The target is a DUF1902 domain-containing protein from Parvibaculum sp.

Target sequence: MAGRLVIRAEWDEEAKVWIATSEDLPGLVTEAATVEQLIERAKAVIPELLEANGIAWDSSTPIHIMADRVEKFEATH

Starting minibinder sequence: SEKLKRLLNKMYDLIEESFLDFLKRGKKEEISKRQKGYKNVMKRIGKAHIDFLKKIGVPKEEVEEFRKFVDKKVERLKELEKEAEEEEKANQ

Here is the predicted structure of the unmutated complex.
Amino acid sequence: MAGRLVIRAEWDEEAKVWIATSEDLPGLVTEAATVEQLIERAKAVIPELLEANGIAWDSSTPIHIMADRVEKFEATH
Amino acid sequence: SEKLKRLLNKMYDLIEESFLDFLKRGKKEEISKRQKGYKNVMKRIGKAHIDFLKKIGVPKEEVEEFRKFVDKKVERLKELEKEAEEEEKANQ
Repeated sequence: MAGRLVIRAEWDEEAKVWIATSEDLPGLVTEAATVEQLIERAKAVIPELLEANGIAWDSSTPIHIMADRVEKFEATH
Repeated sequence: SEKLKRLLNKMYDLIEESFLDFLKRGKKEEISKRQKGYKNVMKRIGKAHIDFLKKIGVPKEEVEEFRKFVDKKVERLKELEKEAEEEEKANQ
């Protein structure tokens, strides 16, 4: 793992949850209701996934979270 | 590994718990739509995990066991939806 681990969080409107994936770490797919929870859940499995992929892990490697969600805003009187 | 299997299984348990919380606190008219969303999320995540387990060489028997676990969780969501909708009708 060189540089950083990028996690992309996508909002699923039907389930009202975030889904995290990463092209840097095969097998990383998690769900959570909030981005904070998502980060916690992703961090819990990352070491085991690194081992399963045979990827050397440096604990100083940062995790980069990129979240994407479209929201509707309506002002009513 | 067994630790990886436990971590993956836990994710599906948490998704079921999230749907149960919605059933207790959410809008009753949205039950069917929300169940469909949770089912689709489980299926999407399940496919990705199954593909990964195959890629890293997990024996076919263990992959099939995991597939059955995911299928059971999806069916559980459908059962919970049906129970909740029957309860809603009884309260009308």

The structures and binding effects described here, however plausible, were all computed and not measured.

## Candidate 1: I45→L

The binder mutation I45→L greatly underperformed the starting design in silico. Both side chains rested against target V29 from helix 2, so the contacts did not explain the loss. Isoleucine branches closer to the backbone than leucine, and that shape may have fitted this surface better.

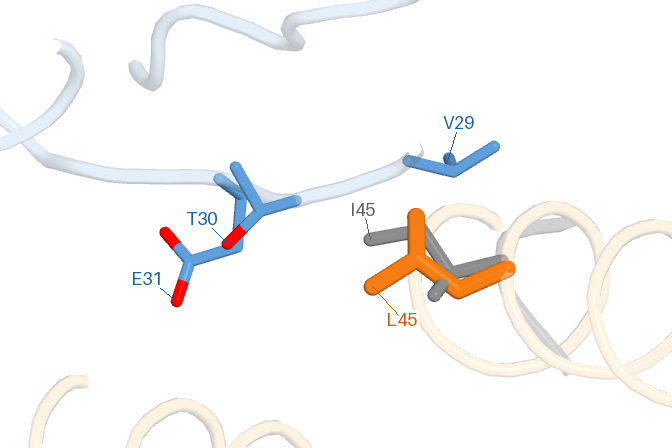
I45→L beside target V29, T30 and E31, with the old side chain gray, the new one orange and target residues blue. Throughout, dashed lines are the polar contacts of just the one model drawn; the text counts only contacts that most of the models share.

## Candidate 2: F52→W

F52→W was predicted to weaken binding. In helix 2, the phenylalanine lay against target P26, G27, L49, A52 and N53. Tryptophan kept these neighbors and added hydrogen bonds to target N53 and the backbone of P26, while binder S1 lost its bond to target E48. The larger ring may have crowded a site already well filled.

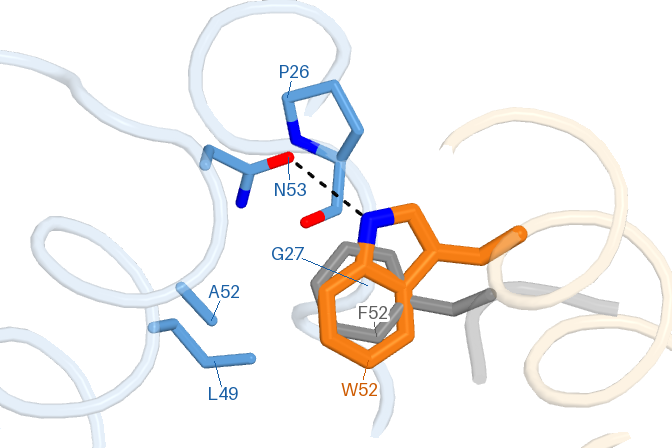
F52→W among target P26, G27, L49, A52 and N53.

## Candidate 3: R34→Q and K55→Q

Together, R34→Q and K55→Q brought a large predicted loss. Binder R34 had leaned on target A15 and K16, whereas glutamine only grazed A15. Binder K55 had brushed target P26, and its replacement made no lasting contact. Both mutations removed positive charge from helix 2, plausibly a drawback against an acidic target, but their effects could not be separated.

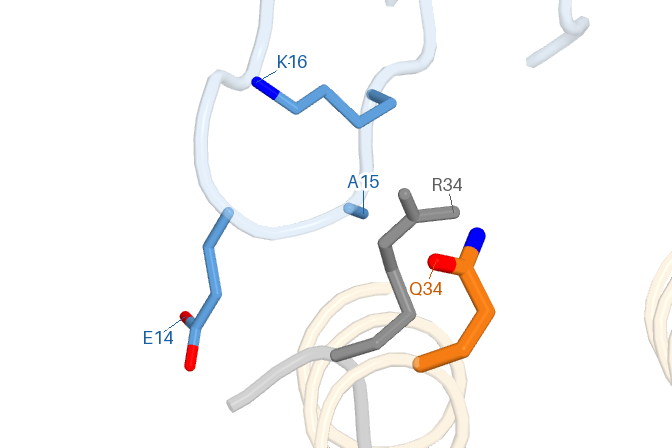
R34→Q near target E14, A15 and K16.

## Candidate 4: K27→E

K27→E left predicted binding essentially unchanged. Neither residue engaged the target from this binder loop, which probably explains why reversing the charge mattered so little.

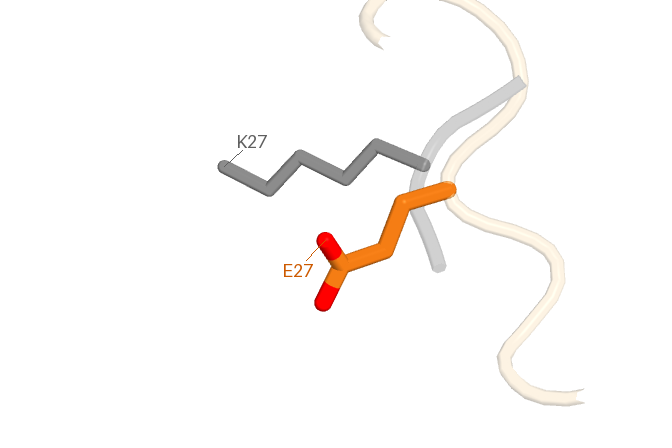
K27→E, with no target residue close enough to draw.

## Candidate 5: V41→I

V41→I was predicted to impair binding severely. The valine, in helix 2, had nestled against target D12 and I19. With isoleucine the binder could not be placed reliably, leaving no contacts to show why one extra carbon mattered in this design.

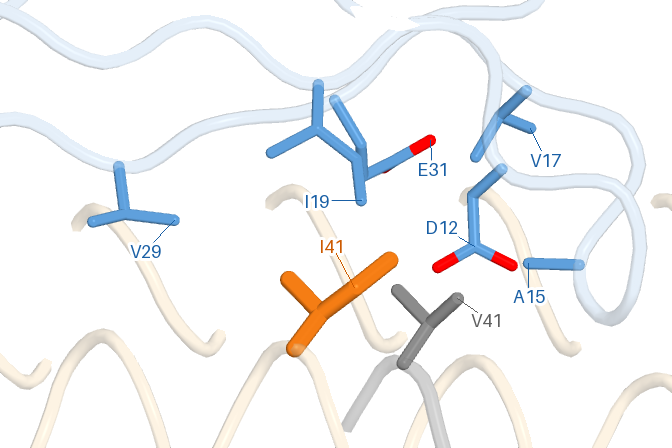
V41→I near target D12, A15, V17, I19, V29 and E31.

## Candidate 6: H49→T

The candidate carrying H49→T underperformed by a wide margin in silico. Histidine had reached from helix 2 to hydrogen-bond with the backbone of target V29. Threonine may have been too short to do so, although the modelled complex was too uncertain to confirm this.

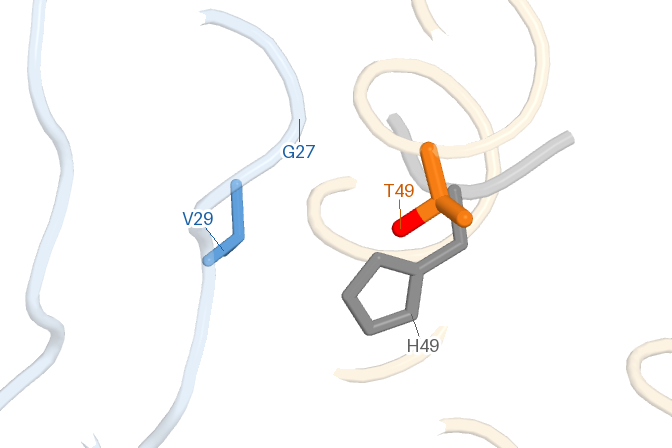
H49→T beside target G27 and V29.

## Candidate 7: L14→E

With L14→E, predicted binding stayed about level. The leucine in helix 1 had lain along target R41, and glutamate kept that contact while adding a salt bridge. The new attraction may have been offset by the cost of stripping water from the charges.

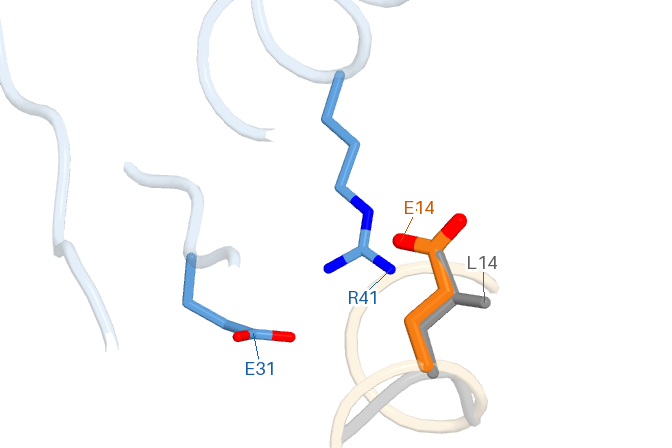
L14→E near target E31 and R41.

## Candidate 8: L4→K

L4→K outperformed the starting design in silico. The leucine, early in helix 1, had touched target E48 and L49, yet lysine had no stable partner. The surrounding contacts rearranged: binder L7 exchanged target V45 for L49, and binder K10 met target E48 and hydrogen-bonded to the backbone of target A44. Binder S1 and K3 both let go of target E48.

The gain therefore seems to have been indirect, perhaps from a better seating of helix 1. This candidate became the best design so far, and K4 was carried forward.

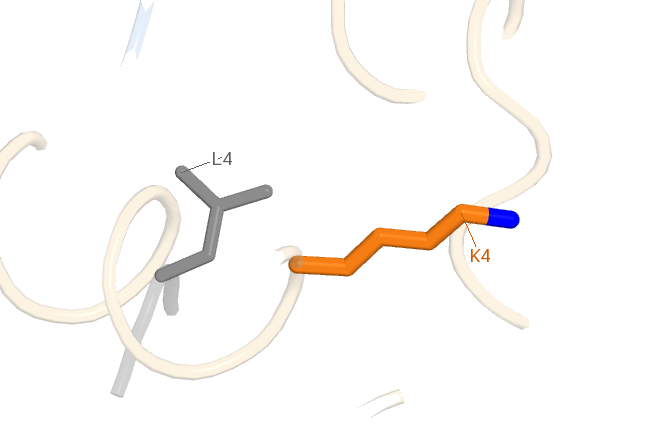
L4→K, with the old binder laid onto the new pose and no target residue close enough to draw.

## Candidate 9: D21→S and V41→I

Adding D21→S and V41→I to the best design so far made little predicted difference. In helix 1, D21 had formed a hydrogen bond with target Q37 and a salt bridge with target R41; serine kept only a hydrogen bond to that arginine. Isoleucine retained the valine's contacts, which now comprised target D12, V17, I19 and E31. Its cost in candidate 5 thus depended on context, though whether K4 or S21 made it tolerable was unclear.

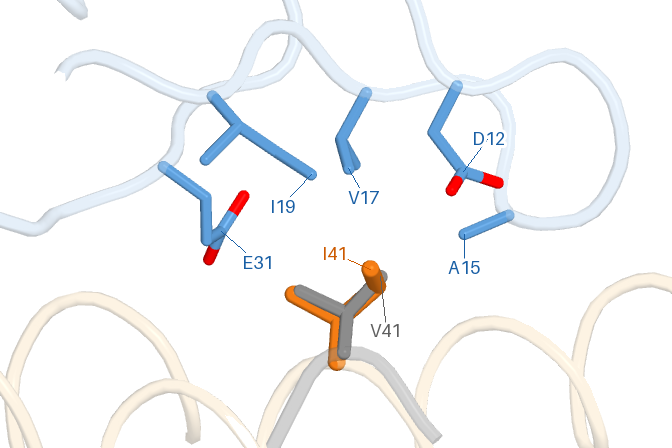
V41→I among target D12, A15, V17, I19 and E31.

## Candidate 10: E61→K

E61→K was neutral in silico. This position in helix 3 made no sustained contact with the target as either residue, so the added positive charge had no evident partner.

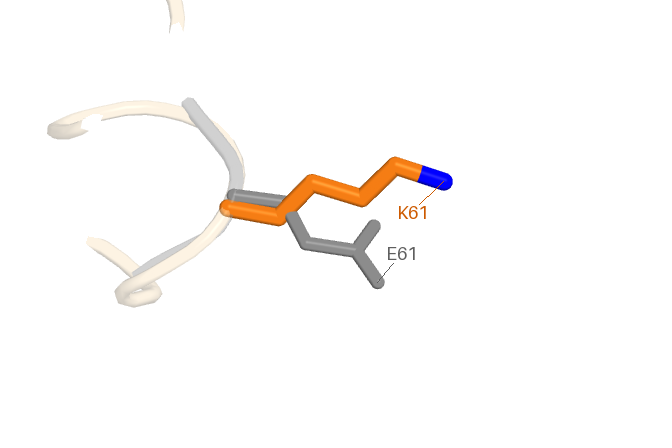
E61→K, with no target residue near enough to show.

## Candidate 11: K24→E and H49→Y

The pair K24→E and H49→Y performed on a par with the best design so far in silico. Binder position 24, in helix 1, stayed clear of the target. Tyrosine preserved both the histidine's contact with target V29 and its hydrogen bond to that residue's backbone, although binder Y38 and I45 lost contact with target E31 and T30, respectively. Set beside the threonine result, this suggested that binder position 49 needed a polar group with enough reach.

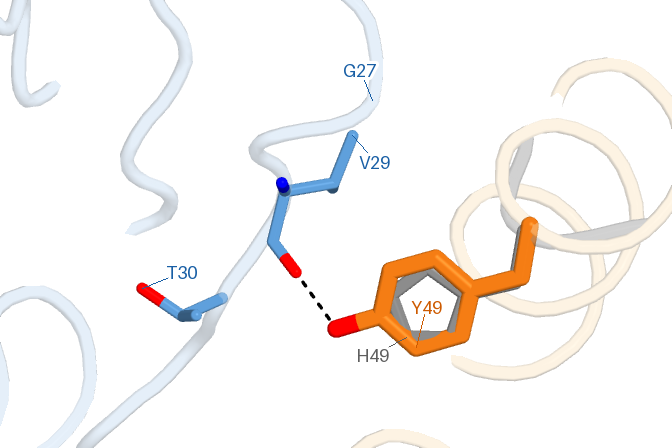
H49→Y beside target G27, V29 and T30.

## Candidate 12: S18→Y

A predicted loss followed S18→Y. The serine in helix 1 had hydrogen-bonded to target E31. Tyrosine bonded to target T30 instead and spread across target T30, E31 and R41, while the backbone of binder E17 lost its bond to that arginine. The broader contact apparently did not repay the disruption of a compact polar network.

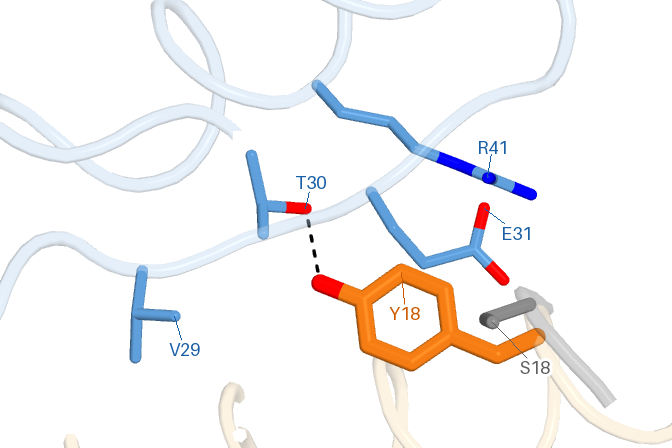
S18→Y near target V29, T30, E31 and R41.

## Candidate 13: L7→I and M11→Q

L7→I combined with M11→Q was predicted to weaken binding sharply. In helix 1, isoleucine kept the leucine's contacts with target E48 and L49 and added target A52. Methionine had lightly touched target G27 and L49, while glutamine only skimmed G27. These small shifts did not explain the loss. Isoleucine's lower helix preference or glutamine's unpaired amide could have contributed, but neither mutation was tested alone.

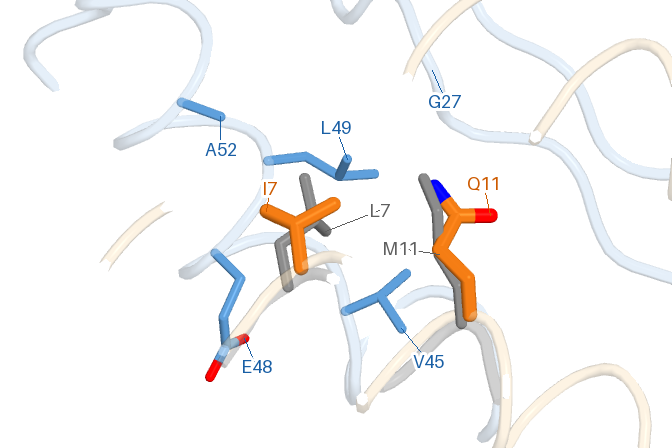
L7→I and M11→Q near target G27, V45, E48, L49 and A52.

## Candidate 14: K36→R

K36→R produced no appreciable predicted change. Lysine had found no partner from this position in helix 2, whereas arginine formed a salt bridge with target E14. Ion pairs on loops often add little, probably because water competes for both charges.

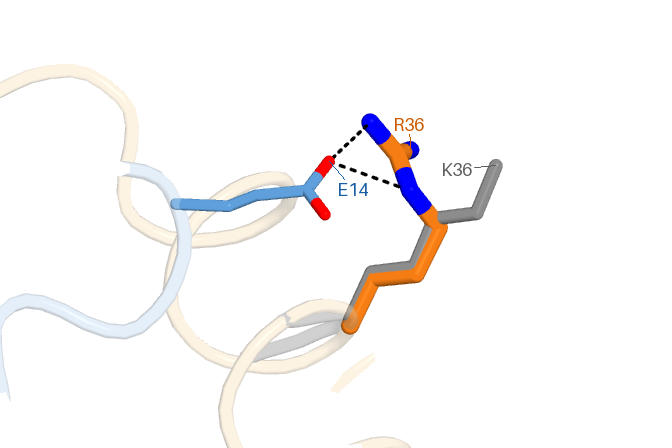
K36→R and target E14.

## Candidate 15: M11→Y and K36→R

M11→Y together with K36→R was predicted to improve binding. Where methionine had only brushed target G27 and L49, tyrosine hydrogen-bonded to the backbone of G27. Binder R36 again paired with target E14. Elsewhere, binder K10 gained contact with target V45 and binder L14 with target T30, while binder H49 lost its close fit against target V29 but kept the hydrogen bond.

Since K36→R alone had been neutral, the tyrosine was the likelier source of the gain, perhaps by anchoring helix 1 to the target loop. Both mutations were carried forward with K4 in the new best design so far.

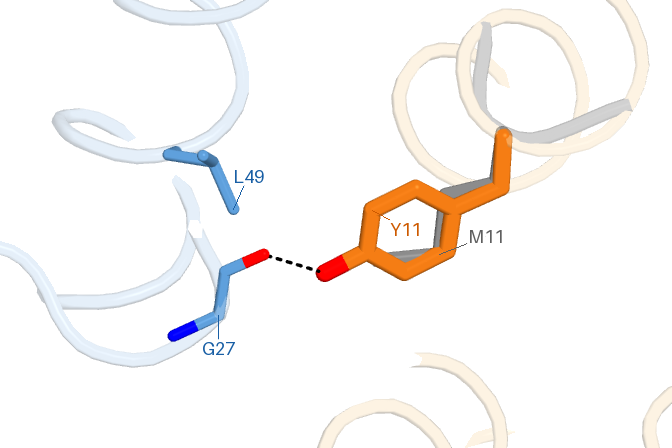
M11→Y beside target G27 and L49.

## Candidate 16: V41→F

In silico, V41→F fell far short of the best design so far. Phenylalanine kept the valine's contacts with target V17, I19 and E31 but traded target D12 for A15. Although binder R44 gained a salt bridge to target D12, binder R36 lost its bridge to target E14, binder Y38 its hydrogen bond to target E31, and binder L14 its contact with target R41. The ring was probably too bulky to fit without displacing its neighbors.

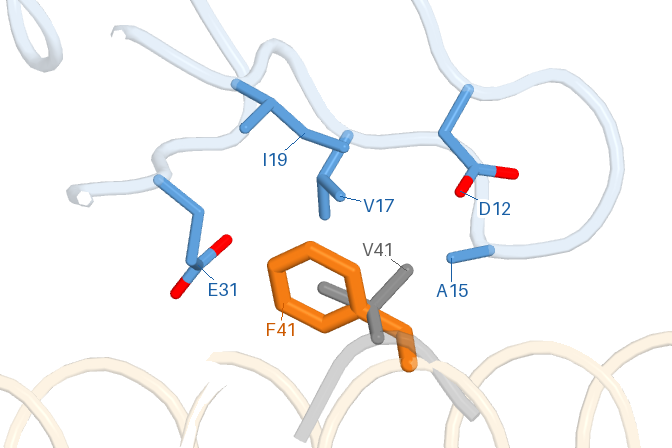
V41→F among target D12, A15, V17, I19 and E31.

## Candidate 17: A48→I

Predicted binding held steady with A48→I. Both residues met target V29 from helix 2. Binder H49 regained its fit against that valine, while binder R44 slipped off target I19. There appeared to be room for a larger side chain, but no net reward.

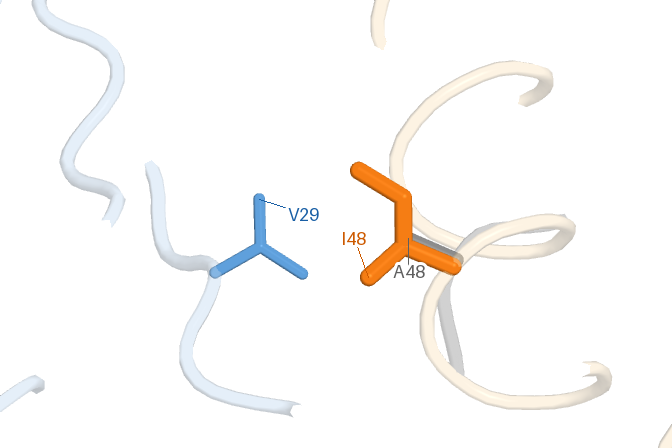
A48→I against target V29.

## Candidate 18: R44→S

R44→S caused a steep predicted loss. From helix 2, arginine had formed a salt bridge with target E10 and lain against target I19; serine did neither. Binder K10, L14 and V41 also lost interactions, though binder K3 gained a salt bridge to target E51. The arginine's combination of charge and a long nonpolar stem probably helped hold the binder against the target's strands.

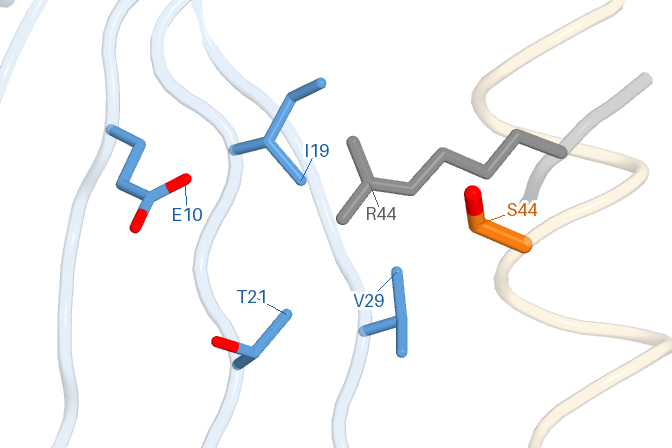
R44→S near target E10, I19, T21 and V29.

## What the predictions favor

The best design overall was candidate 15, carrying L4→K, M11→Y and K36→R. It outperformed the starting design in silico, and its interface was modelled with confidence.

Final sequence: SEKKKRLLNKYYDLIEESFLDFLKRGKKEEISKRQRGYKNVMKRIGKAHIDFLKKIGVPKEEVEEFRKFVDKKVERLKELEKEAEEEEKANQ

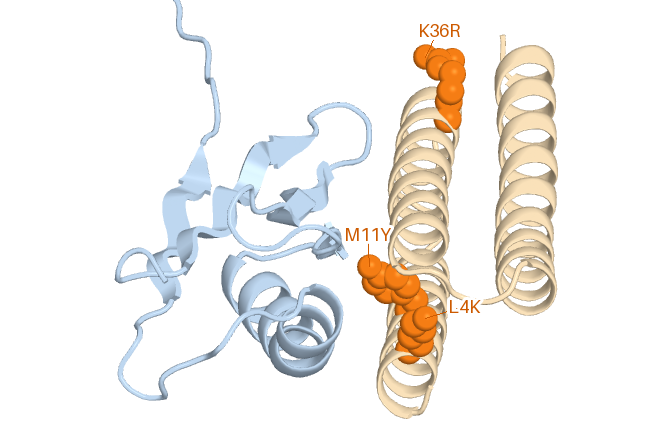
The final complex, with the target pale blue, the binder pale orange and side chains that differ from the start as orange spheres.

Along binder helix 2, the predictions favored closely fitted side chains: valine at 41 against target V17 and I19, isoleucine at 45 against target V29, and phenylalanine at 52 between target P26 and L49. They also favored arginine at binder position 44, paired with target E10, and a polar ring at 49, histidine or tyrosine, that could reach the backbone of target V29.

Along helix 1, they favored lysine over leucine at 4, tyrosine at 11 to bond with the backbone of target G27, and a small polar residue at 18 facing target E31. Binder L7 and R34 are prudent to keep, although they were changed only in pairs. Binder positions 14, 27, 36, 48 and 61 tolerated the substitutions tried.

The changes to avoid, according to the predictions, were larger aromatic residues at binder positions 18, 41 and 52, leucine at 45, and short side chains at 44 and 49. Extra hydrogen bonds or salt bridges did not by themselves ensure a predicted gain, and preserving the fit of neighboring residues appeared to matter more.